# Editing a minibinder against 4-carboxymethyl-4-methylbutenolide mutase

The starting design is a 91-residue minibinder that lays its first two helices against a mostly helical patch of its target, 4-carboxymethyl-4-methylbutenolide mutase from Pseudomonas reinekei. All structures and outcomes here are computed predictions, untested by experiment.

Target sequence: MIRILYLLVKPESMSHEQFRKECVVHFQMSAGMPGLHKYEVRLVAGNPTDTHVPYLDVGRIDAIGECWFASEEQYQVYMESDIRKAWFEHGKYFIGQLKPFVTEELV

Starting binder: SLKEKRHPILRKLLDFLQEKIEEAIEKGFSKKLIKKAYAFFLSLLAKLIEKYFEKDNFDDEVNKKIKELMKKFKEFLKELAKENKKEKKKQ

Structure prediction before any mutation:
Amino acid sequence: MIRILYLLVKPESMSHEQFRKECVVHFQMSAGMPGLHKYEVRLVAGNPTDTHVPYLDVGRIDAIGECWFASEEQYQVYMESDIRKAWFEHGKYFIGQLKPFVTEELV
Amino acid sequence: SLKEKRHPILRKLLDFLQEKIEEAIEKGFSKKLIKKAYAFFLSLLAKLIEKYFEKDNFDDEVNKKIKELMKKFKEFLKELAKENKKEKKKQ
Repeated sequence: MIRILYLLVKPESMSHEQFRKECVVHFQMSAGMPGLHKYEVRLVAGNPTDTHVPYLDVGRIDAIGECWFASEEQYQVYMESDIRKAWFEHGKYFIGQLKPFVTEELV
Repeated sequence: SLKEKRHPILRKLLDFLQEKIEEAIEKGFSKKLIKKAYAFFLSLLAKLIEKYFEKDNFDDEVNKKIKELMKKFKEFLKELAKENKKEKKKQ
């Protein structure tokens, strides 16, 4: 399973209420996405304060997204799809800053 | 800028999509049919973006293509409604 994690920051011109609605729309659109096994998005609700290690200072993160792909073949189907490109045009509209991470399952 | 011209068009198309998907859900479309609806709409949107969103000059042709996209999607939903009736008979 290939998993890509995304940190999302809304555009400064967009309200949190509008950003929340656009996240839902983006999730709903993912239902038609070829090669995509699963998509999730969660709003950042807060930051825990009880920890034994220093916190990373990264500024405001408004949401966390994640894509799952069943195989490298399915990931290539997704990457080559014009449907994905249309999905990304919506992303350009409601995401001000994006940081993707390709992850490796450890446990 | 080109980004500023795209935003109103994309918003209009997404609002239209959401309205039609809500109607389909109210009619009892299965999750399978809703997936088909989203995939088809996004394929139509991809063609529109490829031909017209990359141009510096938008014109009345883009408005005609938006209307054609909406019509094609409505027609596809009518076909899915027939499929939905068949699924309900098998229940």

On the binder's first helix, His7 rests against target Tyr93, and Leu14 against target Met29 and His90. Arg11 forms a salt bridge with target Glu22, while binder Gln18 hydrogen-bonds to target Gln28.

On the second helix, Lys35, Tyr38 and Ala39 cover the target's Gln28, Met29, Ala31 and Gly32. Leu42 spans target Met29 and Ile83, and Ser43, Leu45, Ala46 and Ile49 follow the target helix from Asp82 to Glu89. Binder Glu50 lies near target Asp82, another negative charge.

## Round 1: lysine in place of His7, glutamine in place of Ile25, glutamate in place of Lys32 and Lys51

Q: What comes of these edits across the first two helices?

A: Together they are predicted to be neutral, and the starting design remains the running best. Lys7 loses histidine's contact with target Tyr93, and the other edited positions make no lasting contact. Gains elsewhere may offset losses: Leu14 trades target Met29 for Tyr93, and Tyr38 replaces binder Gln18 in hydrogen-bonding to target Gln28.

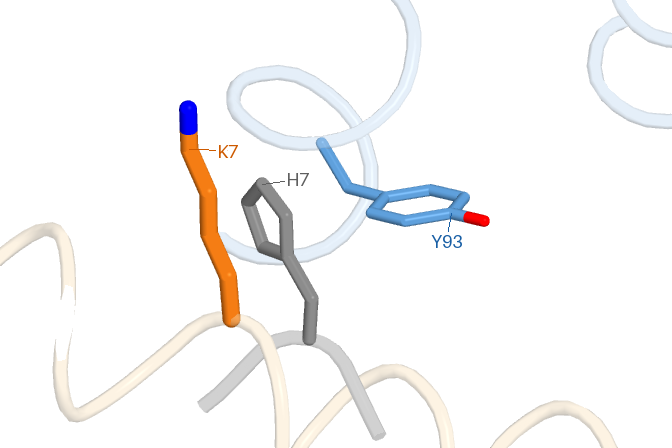
Lysine (orange) in place of His7 (gray), with target Tyr93 in blue. Each close-up shows one of several predicted models, with close polar atoms joined by dashes; the text counts only contacts that most of the models share.

## Round 2: phenylalanine in place of Leu42

Q: How does an aromatic ring fare midway along the second helix?

A: Predicted affinity decreases, so leucine stays. Leu42 nestles against target Met29 and Ile83, whereas the phenylalanine variant cannot be placed reliably on the target. Both side chains are hydrophobic, so the larger, rigid ring may simply not fit.

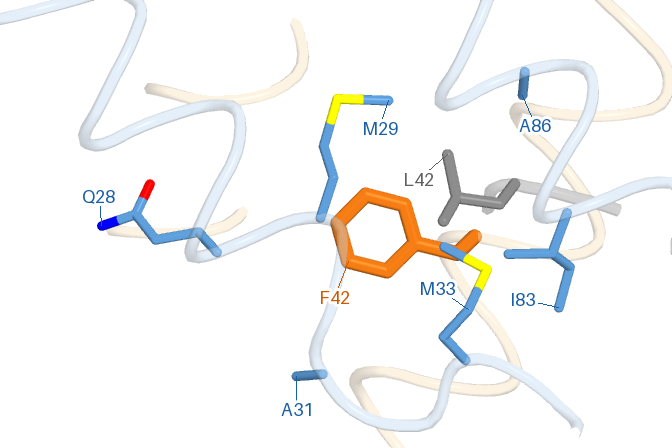
Phenylalanine in place of Leu42, with target residues including Met29, Ile83 and Ala86.

## Round 3: tyrosine in place of Ile25, aspartate in place of Glu50

Q: What happens with a new ring on the first helix and a shorter acid on the second?

A: The modelled interaction gets slightly stronger, and both edits carry forward. Position 25 has no stable target contact either way. Unlike Glu50, Asp50 stays clear of target Asp82 here, which might ease repulsion, though neither edit is tested alone.

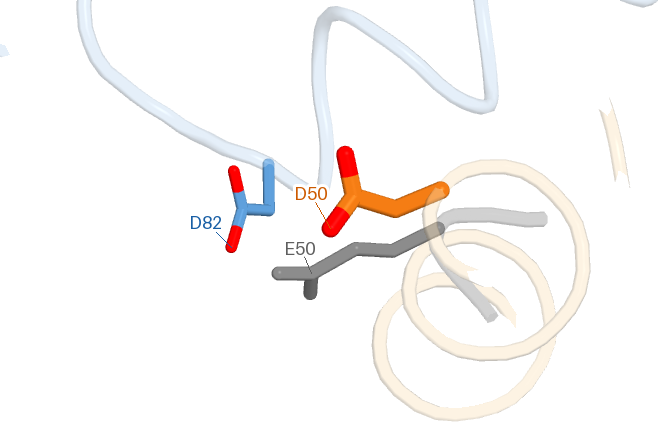
Aspartate in place of Glu50, with target Asp82.

## Round 4: glutamate in place of Lys31, aspartate in place of Glu54, isoleucine in place of Asn57, asparagine in place of Asp59

Q: How does the design respond to edits in the second helix and the following loop?

A: It is predicted to bind better and becomes the running best. None of these residues holds a target contact before or after, so the contacts leave the gain unexplained. Asp50 even returns to the vicinity of target Asp82, suggesting that this pairing of like charges is tolerable.

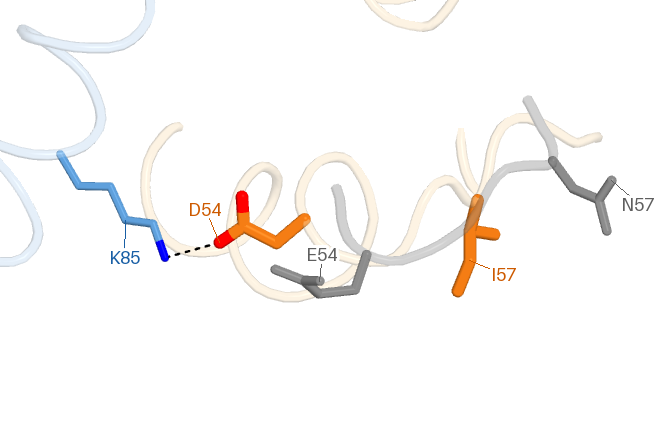
Aspartate in place of Glu54 and isoleucine in place of Asn57, with target Lys85.

## Round 5: lysine in place of His7, glutamate in place of Gly28

Q: What if lysine at position 7 comes with an acid in the first loop?

A: The pair is predicted to be deleterious and is dropped. Lys7 only grazes target Tyr93. Leu10 parts from target Glu89 and Leu14 from target Met29, although binder Gln18 picks up target Val25. Position 28 stays off the target; losing a flexible glycine could strain the loop, but that edit is not isolated.

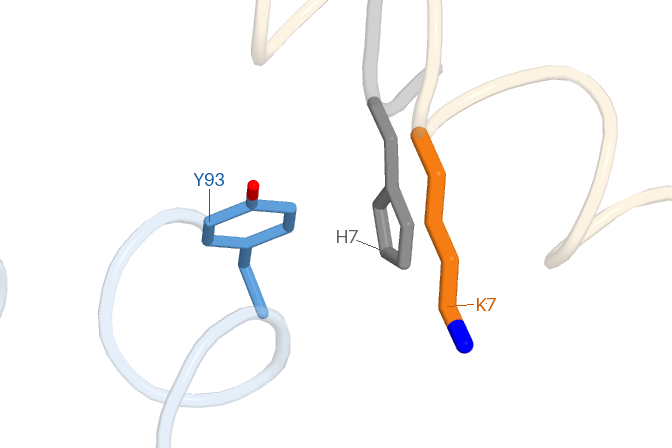
Lysine in place of His7, shown with target Tyr93.

## Round 6: lysine in place of His7, glutamate in place of Lys51

Q: And if the same lysine accompanies a charge reversal on the second helix?

A: Predicted affinity hardly moves, and the running best stands. This time Lys7 lies against target Tyr93 as histidine does, plausibly using the hydrocarbon part of its side chain. Position 51 has no consistent partner with either charge. Binder Gln18 loses its hydrogen bond to target Gln28 at no apparent cost.

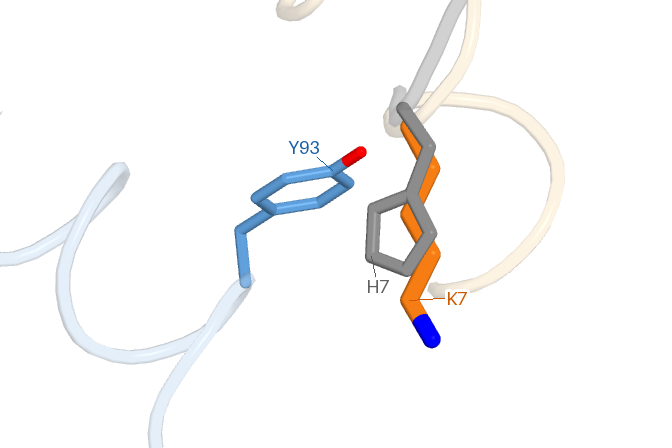
Target Tyr93 with lysine in place of binder His7.

## Round 7: lysine in place of His7, methionine in place of Leu17

Q: What do two flexible side chains on the first helix do?

A: The modelled interaction stays about the same, so neither is kept. Lys7 maintains the contact with target Tyr93, and Met17 newly reaches target Met29. Meanwhile, Arg11 exchanges its salt bridge with target Glu22 for a hydrogen bond to target Gln18, which may cancel any benefit from the added packing.

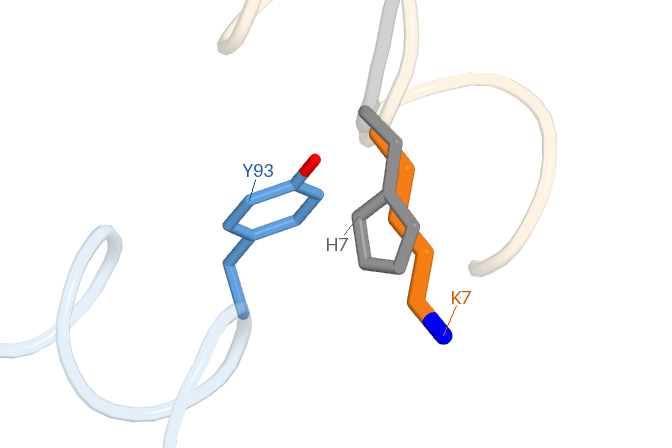
Lysine in place of His7, drawn with target Tyr93.

## Round 8: alanine in place of His7, glutamate in place of Asp50

Q: What follows from trimming position 7 and restoring the longer acid at 50?

A: The combination is predicted to be neutral and is set aside. Even alanine touches target Tyr93, so a ring seems unnecessary at position 7. Asp50 by now has a salt bridge with target Lys85; Glu50 lacks it and remains near target Asp82. Neither acid appears to have a large advantage.

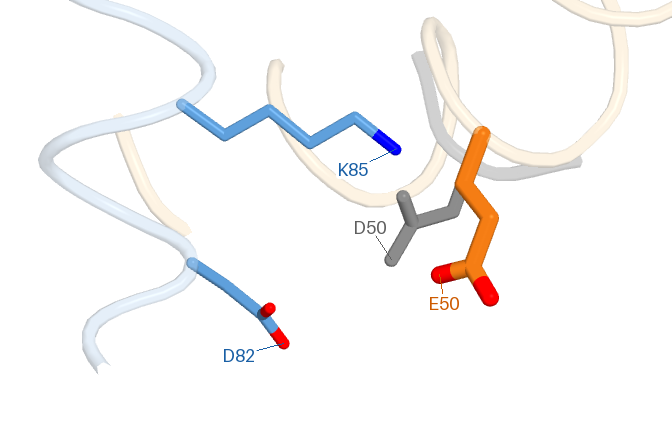
Glutamate in place of Asp50, with target Asp82 and Lys85.

## Round 9: tyrosine in place of Phe58, valine in place of Ile66

Q: What is the effect of an added hydroxyl in a loop and a smaller side chain on the third helix?

A: Predicted affinity increases, and both edits join the running best. Neither position engages the target before or after, and binder Gln18 loses its hydrogen bond to target Gln28. The contacts offer no explanation, though the binder's own packing may change.

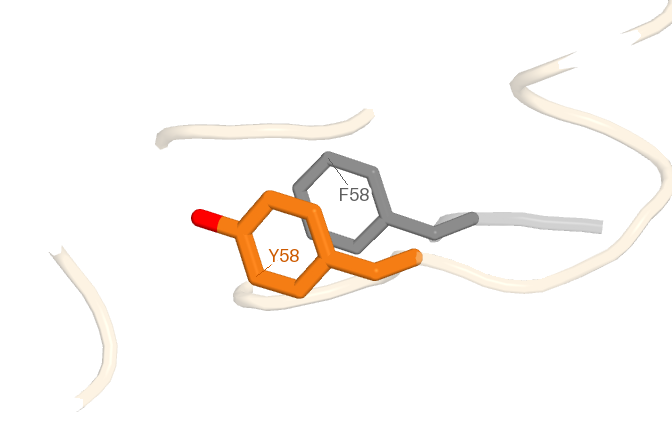
Tyrosine in place of Phe58, with no target residue near enough to draw.

## Round 10: methionine in place of Leu17

Q: How does this first-helix edit perform alone?

A: It is predicted to be slightly beneficial and is kept. Leu17 only brushes target Met29, while Met17 settles against it. Methionine's longer, unbranched chain probably closes a small gap between the hydrophobic surfaces. The same contact appears in round 7, where the accompanying lysine or the different background may mask its value.

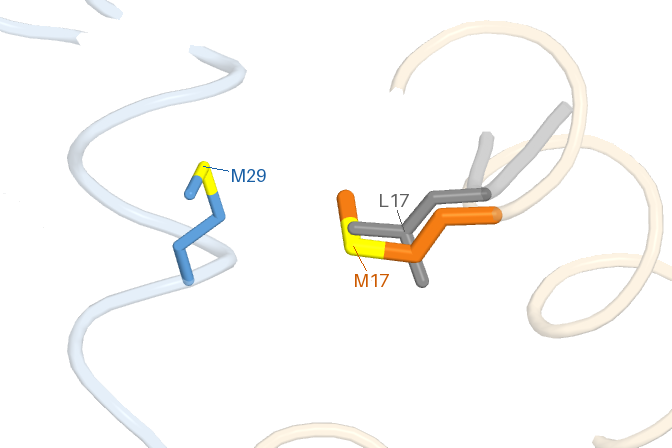
Methionine in place of Leu17, with target Met29.

## Round 11: methionine in place of Ile21

Q: What about another methionine, one helical turn along?

A: The modelled interaction gets stronger, giving a new running best. The gain belongs to this single edit, yet neither isoleucine nor methionine makes a persistent target contact. An indirect effect on how the helices sit is possible, but the contacts do not show the cause.

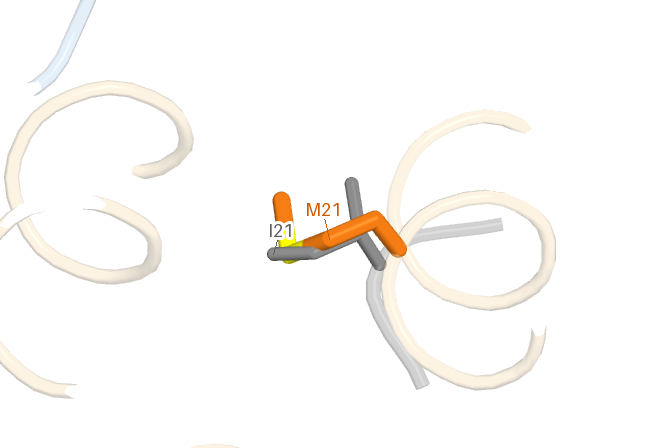
Methionine in place of Ile21, with no target residue within drawing range.

## Round 12: arginine in place of Lys32, glutamate in place of Lys71

Q: Does replacing lysines on the second and third helices matter?

A: Predicted affinity is essentially unchanged, and the edits are left behind. One keeps a positive charge and the other reverses it, but neither position has a regular target partner. Tyr38 gains a contact with target Ala31 without evident benefit.

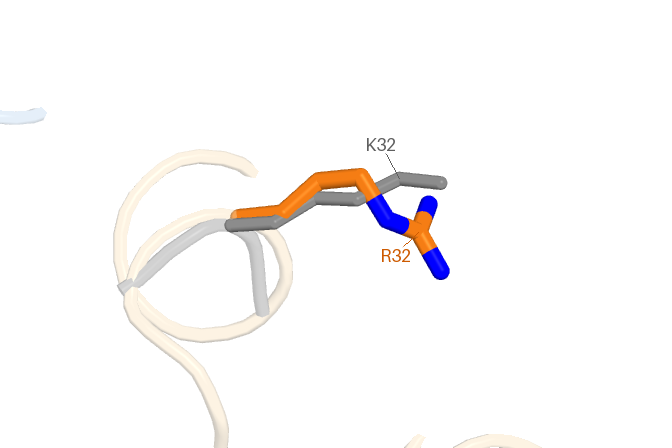
Arginine in place of Lys32, with no target residue close enough to show.

## Round 13: arginine in place of Lys32, isoleucine in place of Leu48

Q: What do two conservative edits on the second helix bring?

A: This design is predicted to bind slightly better and takes over as the running best. Neither position is in sustained contact with the target, leaving the reason unclear. Arg32 also appears in the neutral round 12, but its partner edit differs, so Ile48 cannot take sole credit.

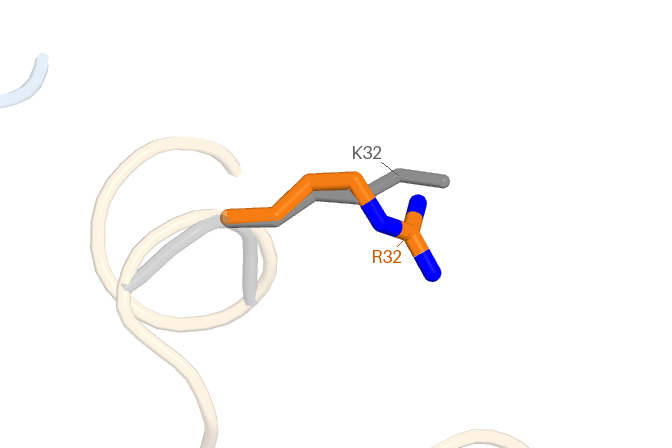
Arginine in place of Lys32, too far from the target for its residues to appear.

## Round 14: tryptophan in place of Arg11, histidine in place of Ala39, phenylalanine in place of Leu42, tyrosine in place of Ala46

Q: How do four ring-bearing side chains on the first two helices fare?

A: The modelled interaction gets far weaker, and all four are discarded. In the running best, Arg11 pairs with target Glu22, the alanines sit against target Gly32 and Asp82, and Leu42 meets target Met29, Ile83 and Ala86. The variant has no dependable bound arrangement. Crowding and loss of the salt bridge are plausible causes, but only Phe42 has been tried alone.

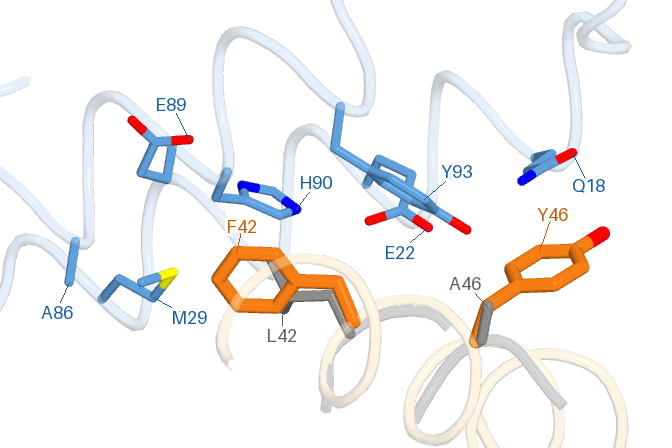
Phenylalanine in place of Leu42 and tyrosine in place of Ala46, with the old binder laid onto the new pose and target residues including Met29, Ala86 and His90.

## Round 15: tryptophan in place of Ser43, methionine in place of Leu45

Q: What results from a large ring and a longer chain on the second helix?

A: They are predicted to be neutral and are not adopted. Trp43, like serine, only skims target Ile83, so its bulk probably points away from the interface. Met45 preserves leucine's contact with target Ala86. Elsewhere, Arg11 gains contact with target Tyr93, while Lys35 leaves target Ala31.

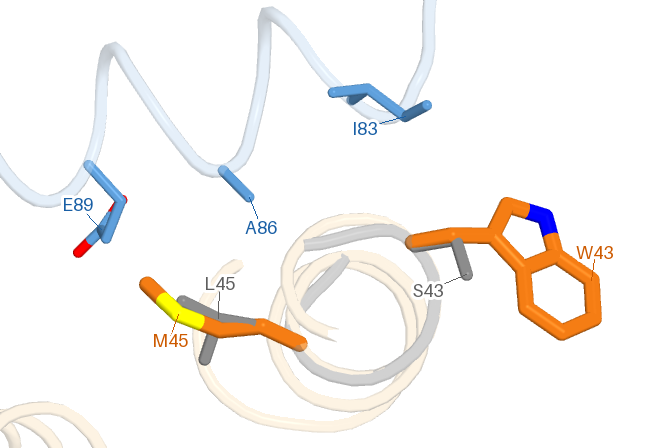
Methionine in place of Leu45 and tryptophan in place of Ser43, with target Ile83, Ala86 and Glu89.

## The final design and what the target wants

The overall best comes from round 13 and is predicted to bind far better than the start, with a confidently modelled interface. It carries Met17, Met21, Tyr25, Glu31, Arg32, Ile48, Asp50, Asp54, Ile57, Tyr58, Asn59 and Val66.

Final binder: SLKEKRHPILRKLLDFMQEKMEEAYEKGFSERLIKKAYAFFLSLLAKIIDKYFDKDIYNDEVNKKVKELMKKFKEFLKELAKENKKEKKKQ

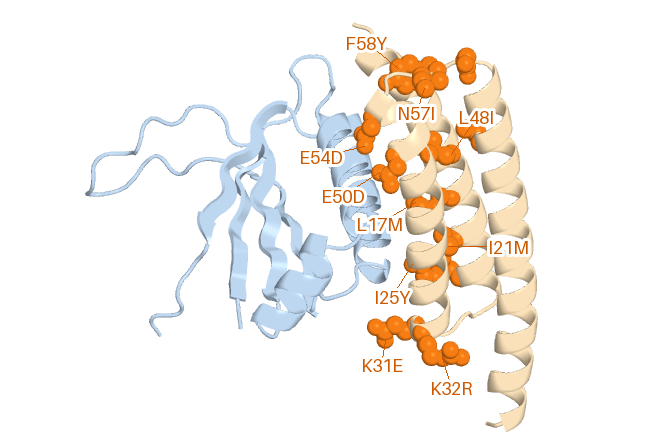
The final complex, with the target pale blue, the binder pale orange and side chains that differ from the start as orange spheres.

The predictions favor a hydrophobic center: Leu14, Met17, Tyr38 and Leu42 around target Met29, with Leu42, Leu45 and Ile49 over target Ala86. Leu10 and Phe53 extend the packing to target Glu89. Complementary charges surround this center in the final model, with Arg6 and Arg11 meeting target Glu89 and Glu22, and Asp50 and Asp54 meeting target Lys85.

Positions 7, 43 and 45 appear tolerant, and much of the predicted gain arises away from direct contacts, as with Met21. The predictions favor a flexible hydrophobic chain at 17 and leucine at 42. They argue against phenylalanine at 42, especially combined with bulky rings replacing Arg11 and the small alanines at 39 and 46.